Nanobody variants against large ribosomal subunit protein uL22c

This site on large ribosomal subunit protein uL22c posed a problem of mixed chemistry. Its largely helical surface places aliphatic and aromatic side chains beside charged ones, so a binder must cover nonpolar patches while leaving the neighboring charges either paired or exposed to water.

Target sequence: MGNVIKSQVGAQALGKNVRVSVTKMQRIIDRIRNCSYEEALVLLEFMPYRACYPVSQLVLSAAANASNNLGLNKSDLFVSKAWVDNSKYLRRFRPRAQGRGYPIKKPTCKVTIQLSSKSIEK

Starting nanobody sequence: EVQLVESGGGVVQPGGSLRLSCAASGFTFRRKGWYWYRQAAGIERELIASIRRNGYLEYVDSVKGRFTISRDNSENTMYLQMNSLRAEDTGLYYCARYELDPSGTTYRRLKYKKYWGQGTLVTVSS

In silico complex, binder last:
Amino acid sequence: MGNVIKSQVGAQALGKNVRVSVTKMQRIIDRIRNCSYEEALVLLEFMPYRACYPVSQLVLSAAANASNNLGLNKSDLFVSKAWVDNSKYLRRFRPRAQGRGYPIKKPTCKVTIQLSSKSIEK
Amino acid sequence: EVQLVESGGGVVQPGGSLRLSCAASGFTFRRKGWYWYRQAAGIERELIASIRRNGYLEYVDSVKGRFTISRDNSENTMYLQMNSLRAEDTGLYYCARYELDPSGTTYRRLKYKKYWGQGTLVTVSS
Repeated sequence: MGNVIKSQVGAQALGKNVRVSVTKMQRIIDRIRNCSYEEALVLLEFMPYRACYPVSQLVLSAAANASNNLGLNKSDLFVSKAWVDNSKYLRRFRPRAQGRGYPIKKPTCKVTIQLSSKSIEK
Repeated sequence: EVQLVESGGGVVQPGGSLRLSCAASGFTFRRKGWYWYRQAAGIERELIASIRRNGYLEYVDSVKGRFTISRDNSENTMYLQMNSLRAEDTGLYYCARYELDPSGTTYRRLKYKKYWGQGTLVTVSS
């Protein structure tokens, strides 16, 4: 029995009910997967999708979690995992409105971003 | 076309203050992030402070509480207020920004390029 040696440590952030389709969100997160923390934020500033803003907020939140909770250096972080799930939530309208129609696909998704420390040594 | 010009460097005693400026021109997006780097002798350039499009600020630990980054979008200028300077802060200070590189940018692939100014020298000596 010895000390547990972590080969890779990371922190996550989760965004629920992001108002974008799973397909469009997948394009965004596929582009930033495996990018360094800095590179991911730069790409999200330049990509022409509205959903880049909430994704950038998740990246920032995950980095803060990594720094505050795990003591990791943000300059060493990279997007190690990123995935999208369908949201299970259905938006509710005002009760007076005729809100009982059949469910129309309202594109929302749930996004998870994990940042991990890239390298202790080169 | 794209240009960054730093200014405000000089010689100052330990404990003193300096305010650096970076004027930008030719960039397509004036609100994108701004970055300060420094380079001491024998050391690679290091990022020390940034202000991103959404206003998010980051500082490395060695300058937190002493340096303050800010920007004036109407003047297309970024600033670094440096207080409580130490000898270890001596070095060449660069600003940087990113811009899209149209030569390789497509619908599915963004290419960007980092641009640097020429640097402004800060010397902290007793």

All structures and shifts in binding described here were computed, and none was checked by experiment. Residues are numbered sequentially along each chain, not by an antibody scheme. Each variant was made from, and compared with, the best nanobody so far, called the baseline.

1. E58L/Y107T ranked higher than the starting design and became the baseline. In CDR2, E58 had hydrogen-bonded to target Y37 and formed a salt bridge with target K74. In a shifted pose, L58 lay against target Y53, S56, Q57 and L60, a helical patch that plausibly suited a nonpolar side chain. Position 107 in CDR3 only grazed the target before and after. Binder Y35 and R52 gained hydrogen bonds and K32 lost one, but neither change could be credited alone.

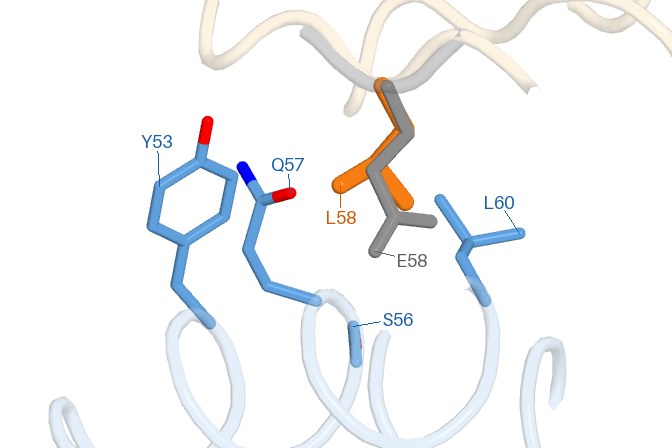
E58L beside target Y53, S56, Q57 and L60 (blue), with the old side chain gray, the new one orange and the old binder laid onto the new pose. Here and below, any dashes link polar atoms that lie close in one sampled model; the text follows the consensus of the predictions, so the two can differ.

2. Predicted affinity was lower for R53S/T107Y. R53 in CDR2 had rested against target E45 and hydrogen-bonded to it through the binder's backbone, whereas T107 had scarcely reached target R31. The variant could not be placed reliably, so lost packing at position 53 was only a possible cause.

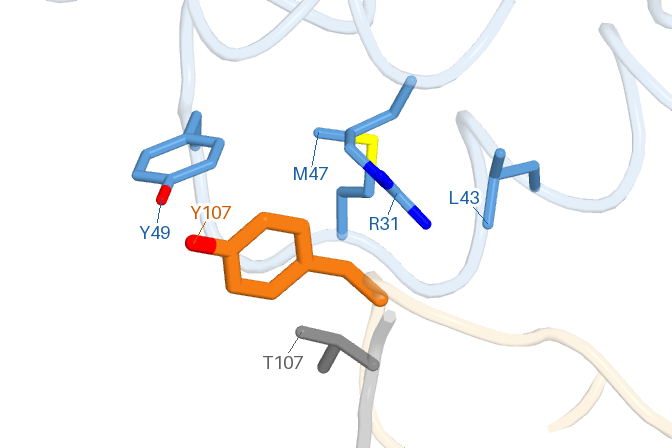
T107Y with target R31, L43, M47 and Y49.

3. K32L/T107Y ranked far higher, and both changes were kept. Position 32 in CDR1 only brushed target E45, whether as lysine or leucine. The restored Y107 turned a marginal contact with target R31 into a hydrogen bond from its backbone. Tyrosine may have seated the loop better, although the contacts hardly explained so large a gain or separated the two changes.

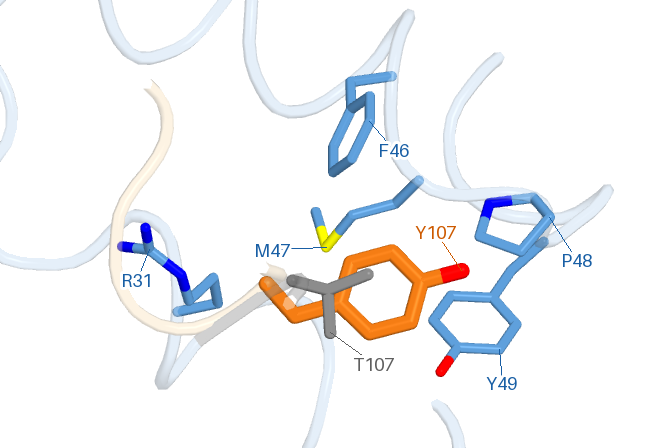
T107Y with target R31, F46, M47, P48 and Y49.

4. L58I lowered predicted affinity. Leucine had touched target Y53, S56 and L60, of which isoleucine retained only L60. Because these isomers are similarly nonpolar, shape was the likely cause: branching next to the backbone seemed to fit this patch less well.

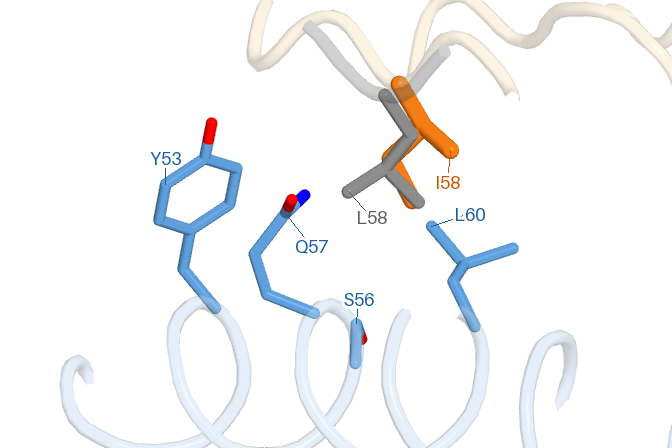
L58I with target Y53, S56, Q57 and L60.

5. Y98V ranked higher and was carried forward. The CDR3 tyrosine had contacted target E38 and V42 and hydrogen-bonded to E38; valine kept only V42. In the binder framework, Y37 gained a hydrogen bond to target E38, and E44 met target N73 and the S75 backbone, while Y35 lost its bond to target E45. The smaller side chain may have let the framework settle closer.

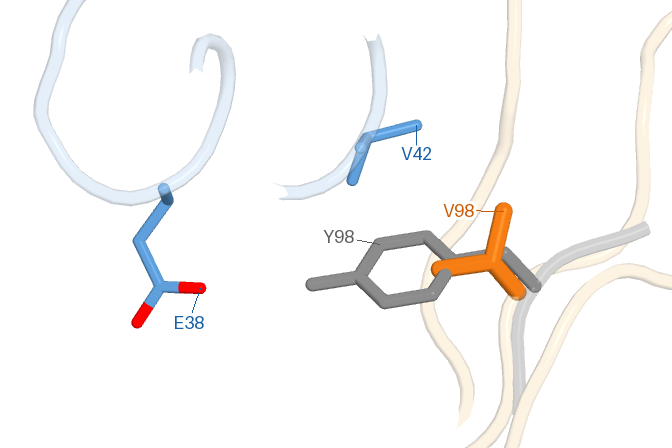
Y98V with target E38 and V42.

6. T106Q/Y112R ranked far lower. In CDR3, T106 had only skimmed target F46, while Y112 had covered target V42. No dependable pose emerged. Placing a charge over a nonpolar residue seemed the likelier fault, though this pair could not establish it.

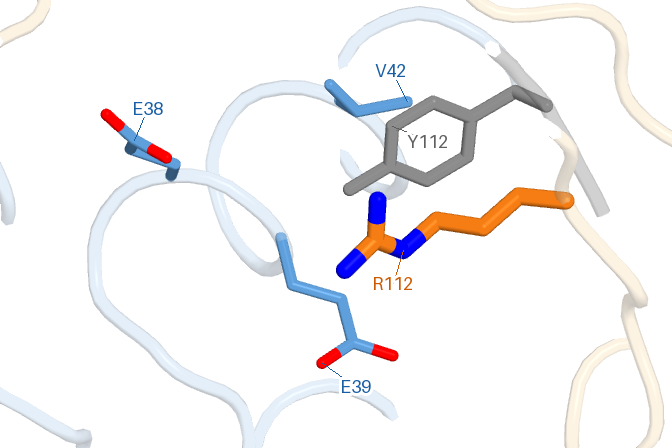
Y112R with target E38, E39 and V42.

7. T106S left predicted affinity about the same and was not kept. Serine, like threonine, made only glancing contact with target F46, and binder Y112 added a contact with target E39. The threonine methyl group apparently contributed little at this edge of the interface.

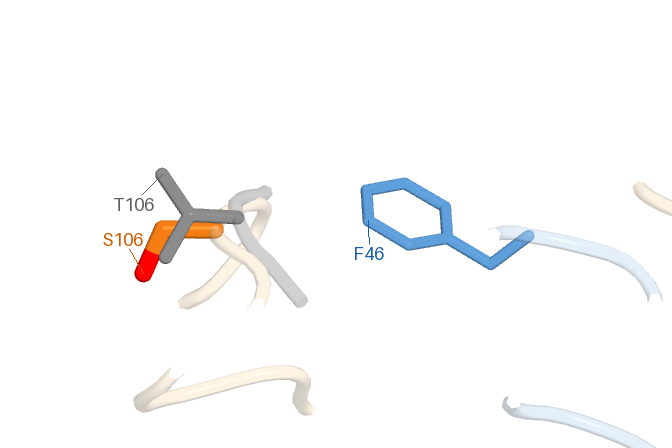
T106S with target F46.

8. With Y56Q/L110V, predicted affinity was far lower. Q56 in CDR2 preserved the tyrosine's contact with target Y53. In CDR3, L110 had spanned target L43 and F46, but the shorter valine reached only L43. Binder R52 also lost its salt bridge to target E45 and moved its hydrogen bond from the backbone of target L41 to that of L44. Either the reduced packing or this rearrangement could have been costly.

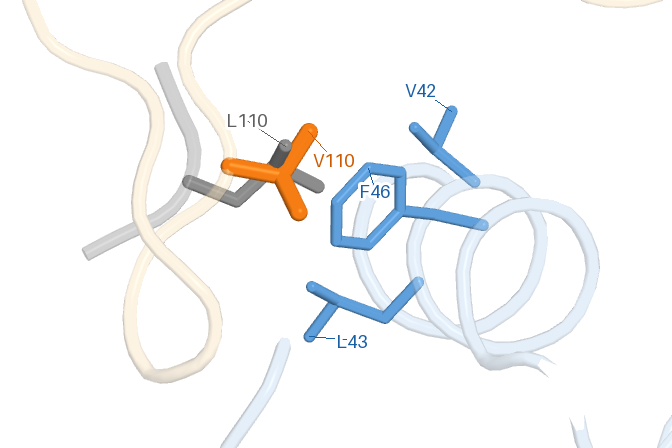
L110V with target V42, L43 and F46.

9. R52T/T106N ranked far below the baseline. R52 in CDR2 had both paired with target E45 and hydrogen-bonded to the backbone of target L41, whereas T106 had been peripheral. Threonine has neither the reach nor the charge for that double role, which suggested R52T as the cause, but the change was not isolated and the variant's pose was uncertain.

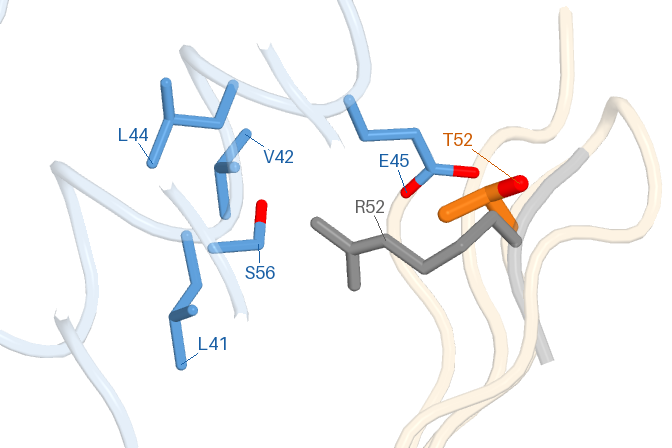
R52T laid onto the earlier design's pose, with target L41, V42, L44, E45 and S56.

10. G33K/L110R gave a far lower predicted affinity. The backbone of G33 in CDR1 had hydrogen-bonded to target E45, and L110 had lain on target L43 and F46. No reliable complex was obtained. Lysine may have crowded a close backbone approach, arginine may have suited the nonpolar patch poorly, or both.

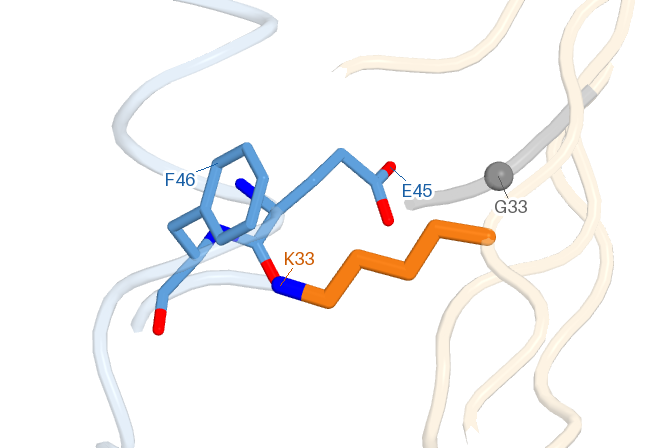
G33K with target E45 and F46.

11. Y112R alone ranked far lower. Tyrosine had rested on target V42, and with arginine the binder again lacked a well-defined pose. This change was therefore damaging without the T106Q of variant 6. Despite the nearby target glutamates, a positive charge apparently could not substitute for the aromatic ring.

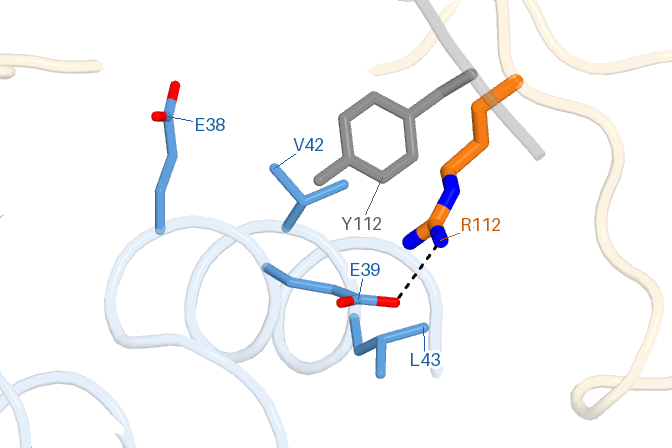
Y112R with target E38, E39, V42 and L43.

12. Predicted affinity fell far below the baseline with Y56V/L110V. V56 still met target Y53, but position 110 again lost target F46. Although some contacts formed elsewhere, hydrogen bonds from binder Y37 to target E38 and from binder L57 to target Y53 disappeared. The parallel with variant 8 suggested that leucine's reach mattered, yet both variants had also removed the Y56 ring.

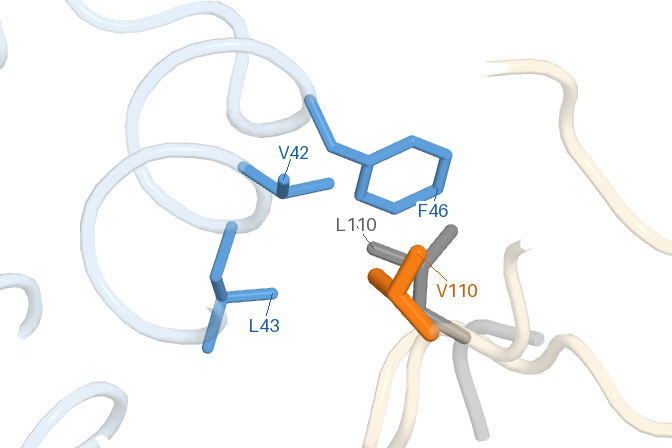
L110V with target V42, L43 and F46.

13. Y59I/Y112L ranked far lower. Position 59 in CDR2 stayed at the fringe of target L60, and L112 kept target V42 while adding E39. Binder L32 lost contact with target E45, to which binder Y35 gained a hydrogen bond. These modest differences did not explain the large drop.

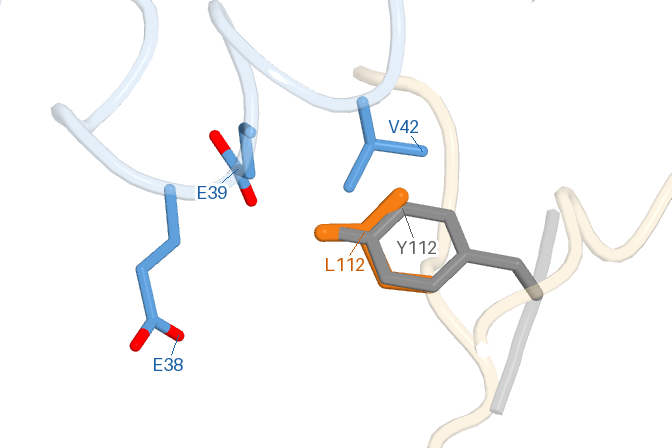
Y112L with target E38, E39 and V42.

14. For L100N/Y107L, predicted affinity was much lower. N100 in CDR3 remained against target F46, but offered that ring a polar amide in place of hydrocarbon. Y107 had lain across target R31, F46 and M47; leucine kept the backbone hydrogen bond to R31 but packed only against M47. Target E45 also lost its contact with binder L32 and its salt bridge with binder R52. Poorer nonpolar cover of F46, from either change, was a plausible cause.

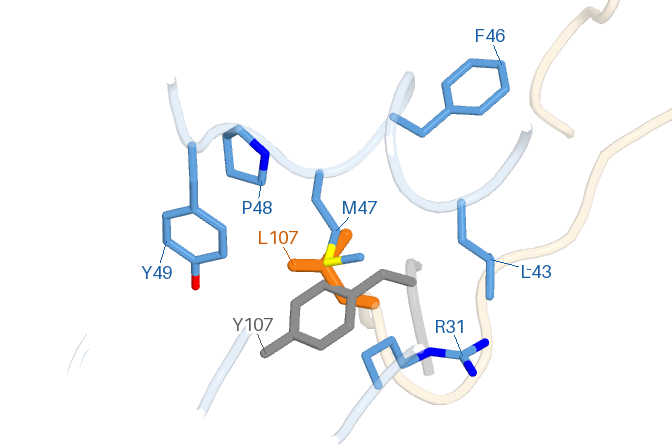
Y107L with target R31, L43, F46 and M47.

15. L57Y/V98A ranked far lower. Position 57 in CDR2 kept its backbone hydrogen bond to target Y53, whereas A98 lost valine's contact with target V42 and made no other lasting one. Binder R52 exchanged its target partners L41 and E45 for L44 and S56. Alanine was probably too short, though the bulkier Y57 might also have disturbed CDR2.

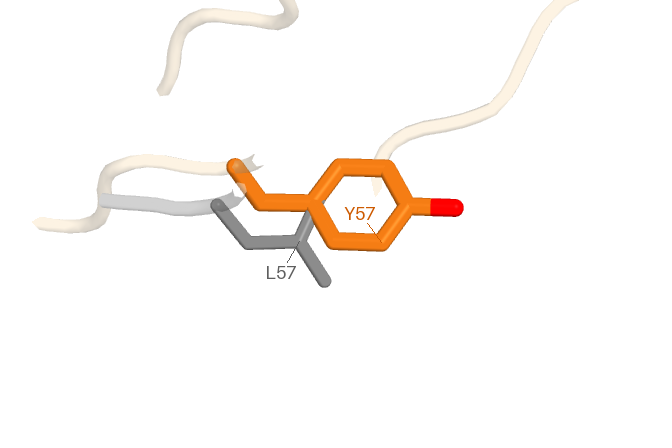
L57Y, with no target residue near enough to be drawn.

16. L58S greatly lowered predicted affinity. Leucine had fitted against target Y53, S56 and L60, and with serine no trustworthy pose was found. A small polar side chain presumably left this patch uncovered. Together with L58I, this suggested a need for both nonpolar bulk and a particular shape.

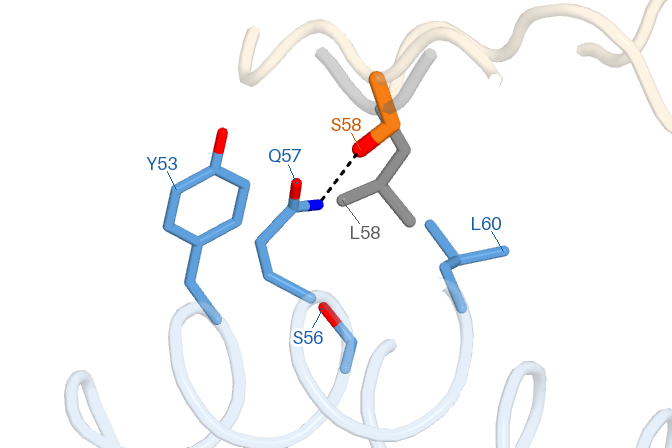
L58S with target Y53, S56, Q57 and L60.

17. L32N/R108N ranked far lower. In this baseline, L32 had leaned on target E45 and F46, which asparagine hardly reached. In CDR3, N108 hydrogen-bonded to target R31, which arginine had only grazed. Binder Y35 and V98 also gained contacts. The loss of leucine packing may have outweighed these gains, but the two changes were not separated.

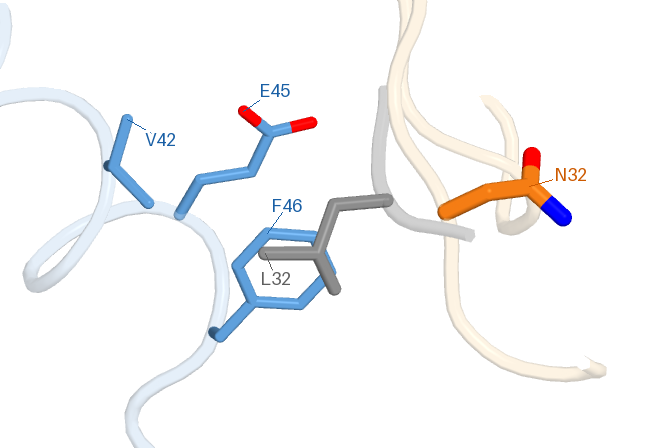
L32N with target V42, E45 and F46.

The best design was variant 5, which carried K32L/E58L/Y98V relative to the start, with Y107 restored. It ranked far higher than the starting nanobody, and its interface was predicted with confidence.

Final sequence: EVQLVESGGGVVQPGGSLRLSCAASGFTFRRLGWYWYRQAAGIERELIASIRRNGYLLYVDSVKGRFTISRDNSENTMYLQMNSLRAEDTGLYYCARVELDPSGTTYRRLKYKKYWGQGTLVTVSS

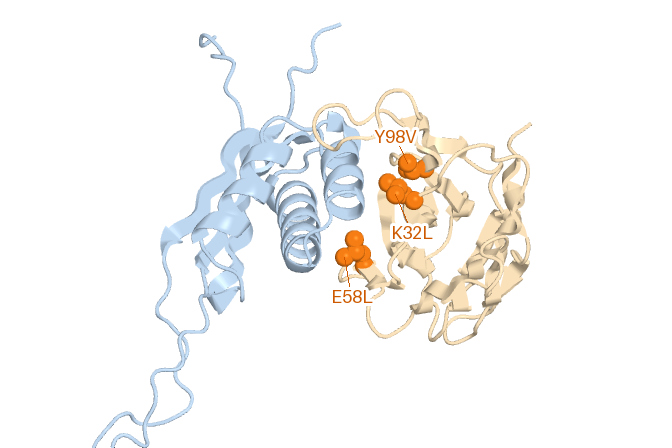
The whole final complex, with the target pale blue, the binder pale orange and the side chains that differ from the start as orange spheres.

The predictions favored broad nonpolar cover of target F46, supplied by binder L32, L100, Y107 and L110. At target V42 they favored valine over tyrosine at binder position 98, and tyrosine over arginine at 112. The patch formed by target Y53, S56 and L60 was best served by leucine at binder position 58, with Y56 and the L57 backbone also engaging target Y53.

Polar partners surrounded this packing in the favored model. Binder R52 and the backbones of G33 and R53 met target E45, binder Y37 and K114 met target E38, and framework E44 and E46 met target N73 to S75. Peripheral binder position 106 tolerated serine. The predictions most directly disfavored isoleucine or serine at 58 and arginine at 112. On the weaker evidence of paired changes, they also disfavored enlarging G33, replacing R52, and making the binder's packing residues shorter or more polar.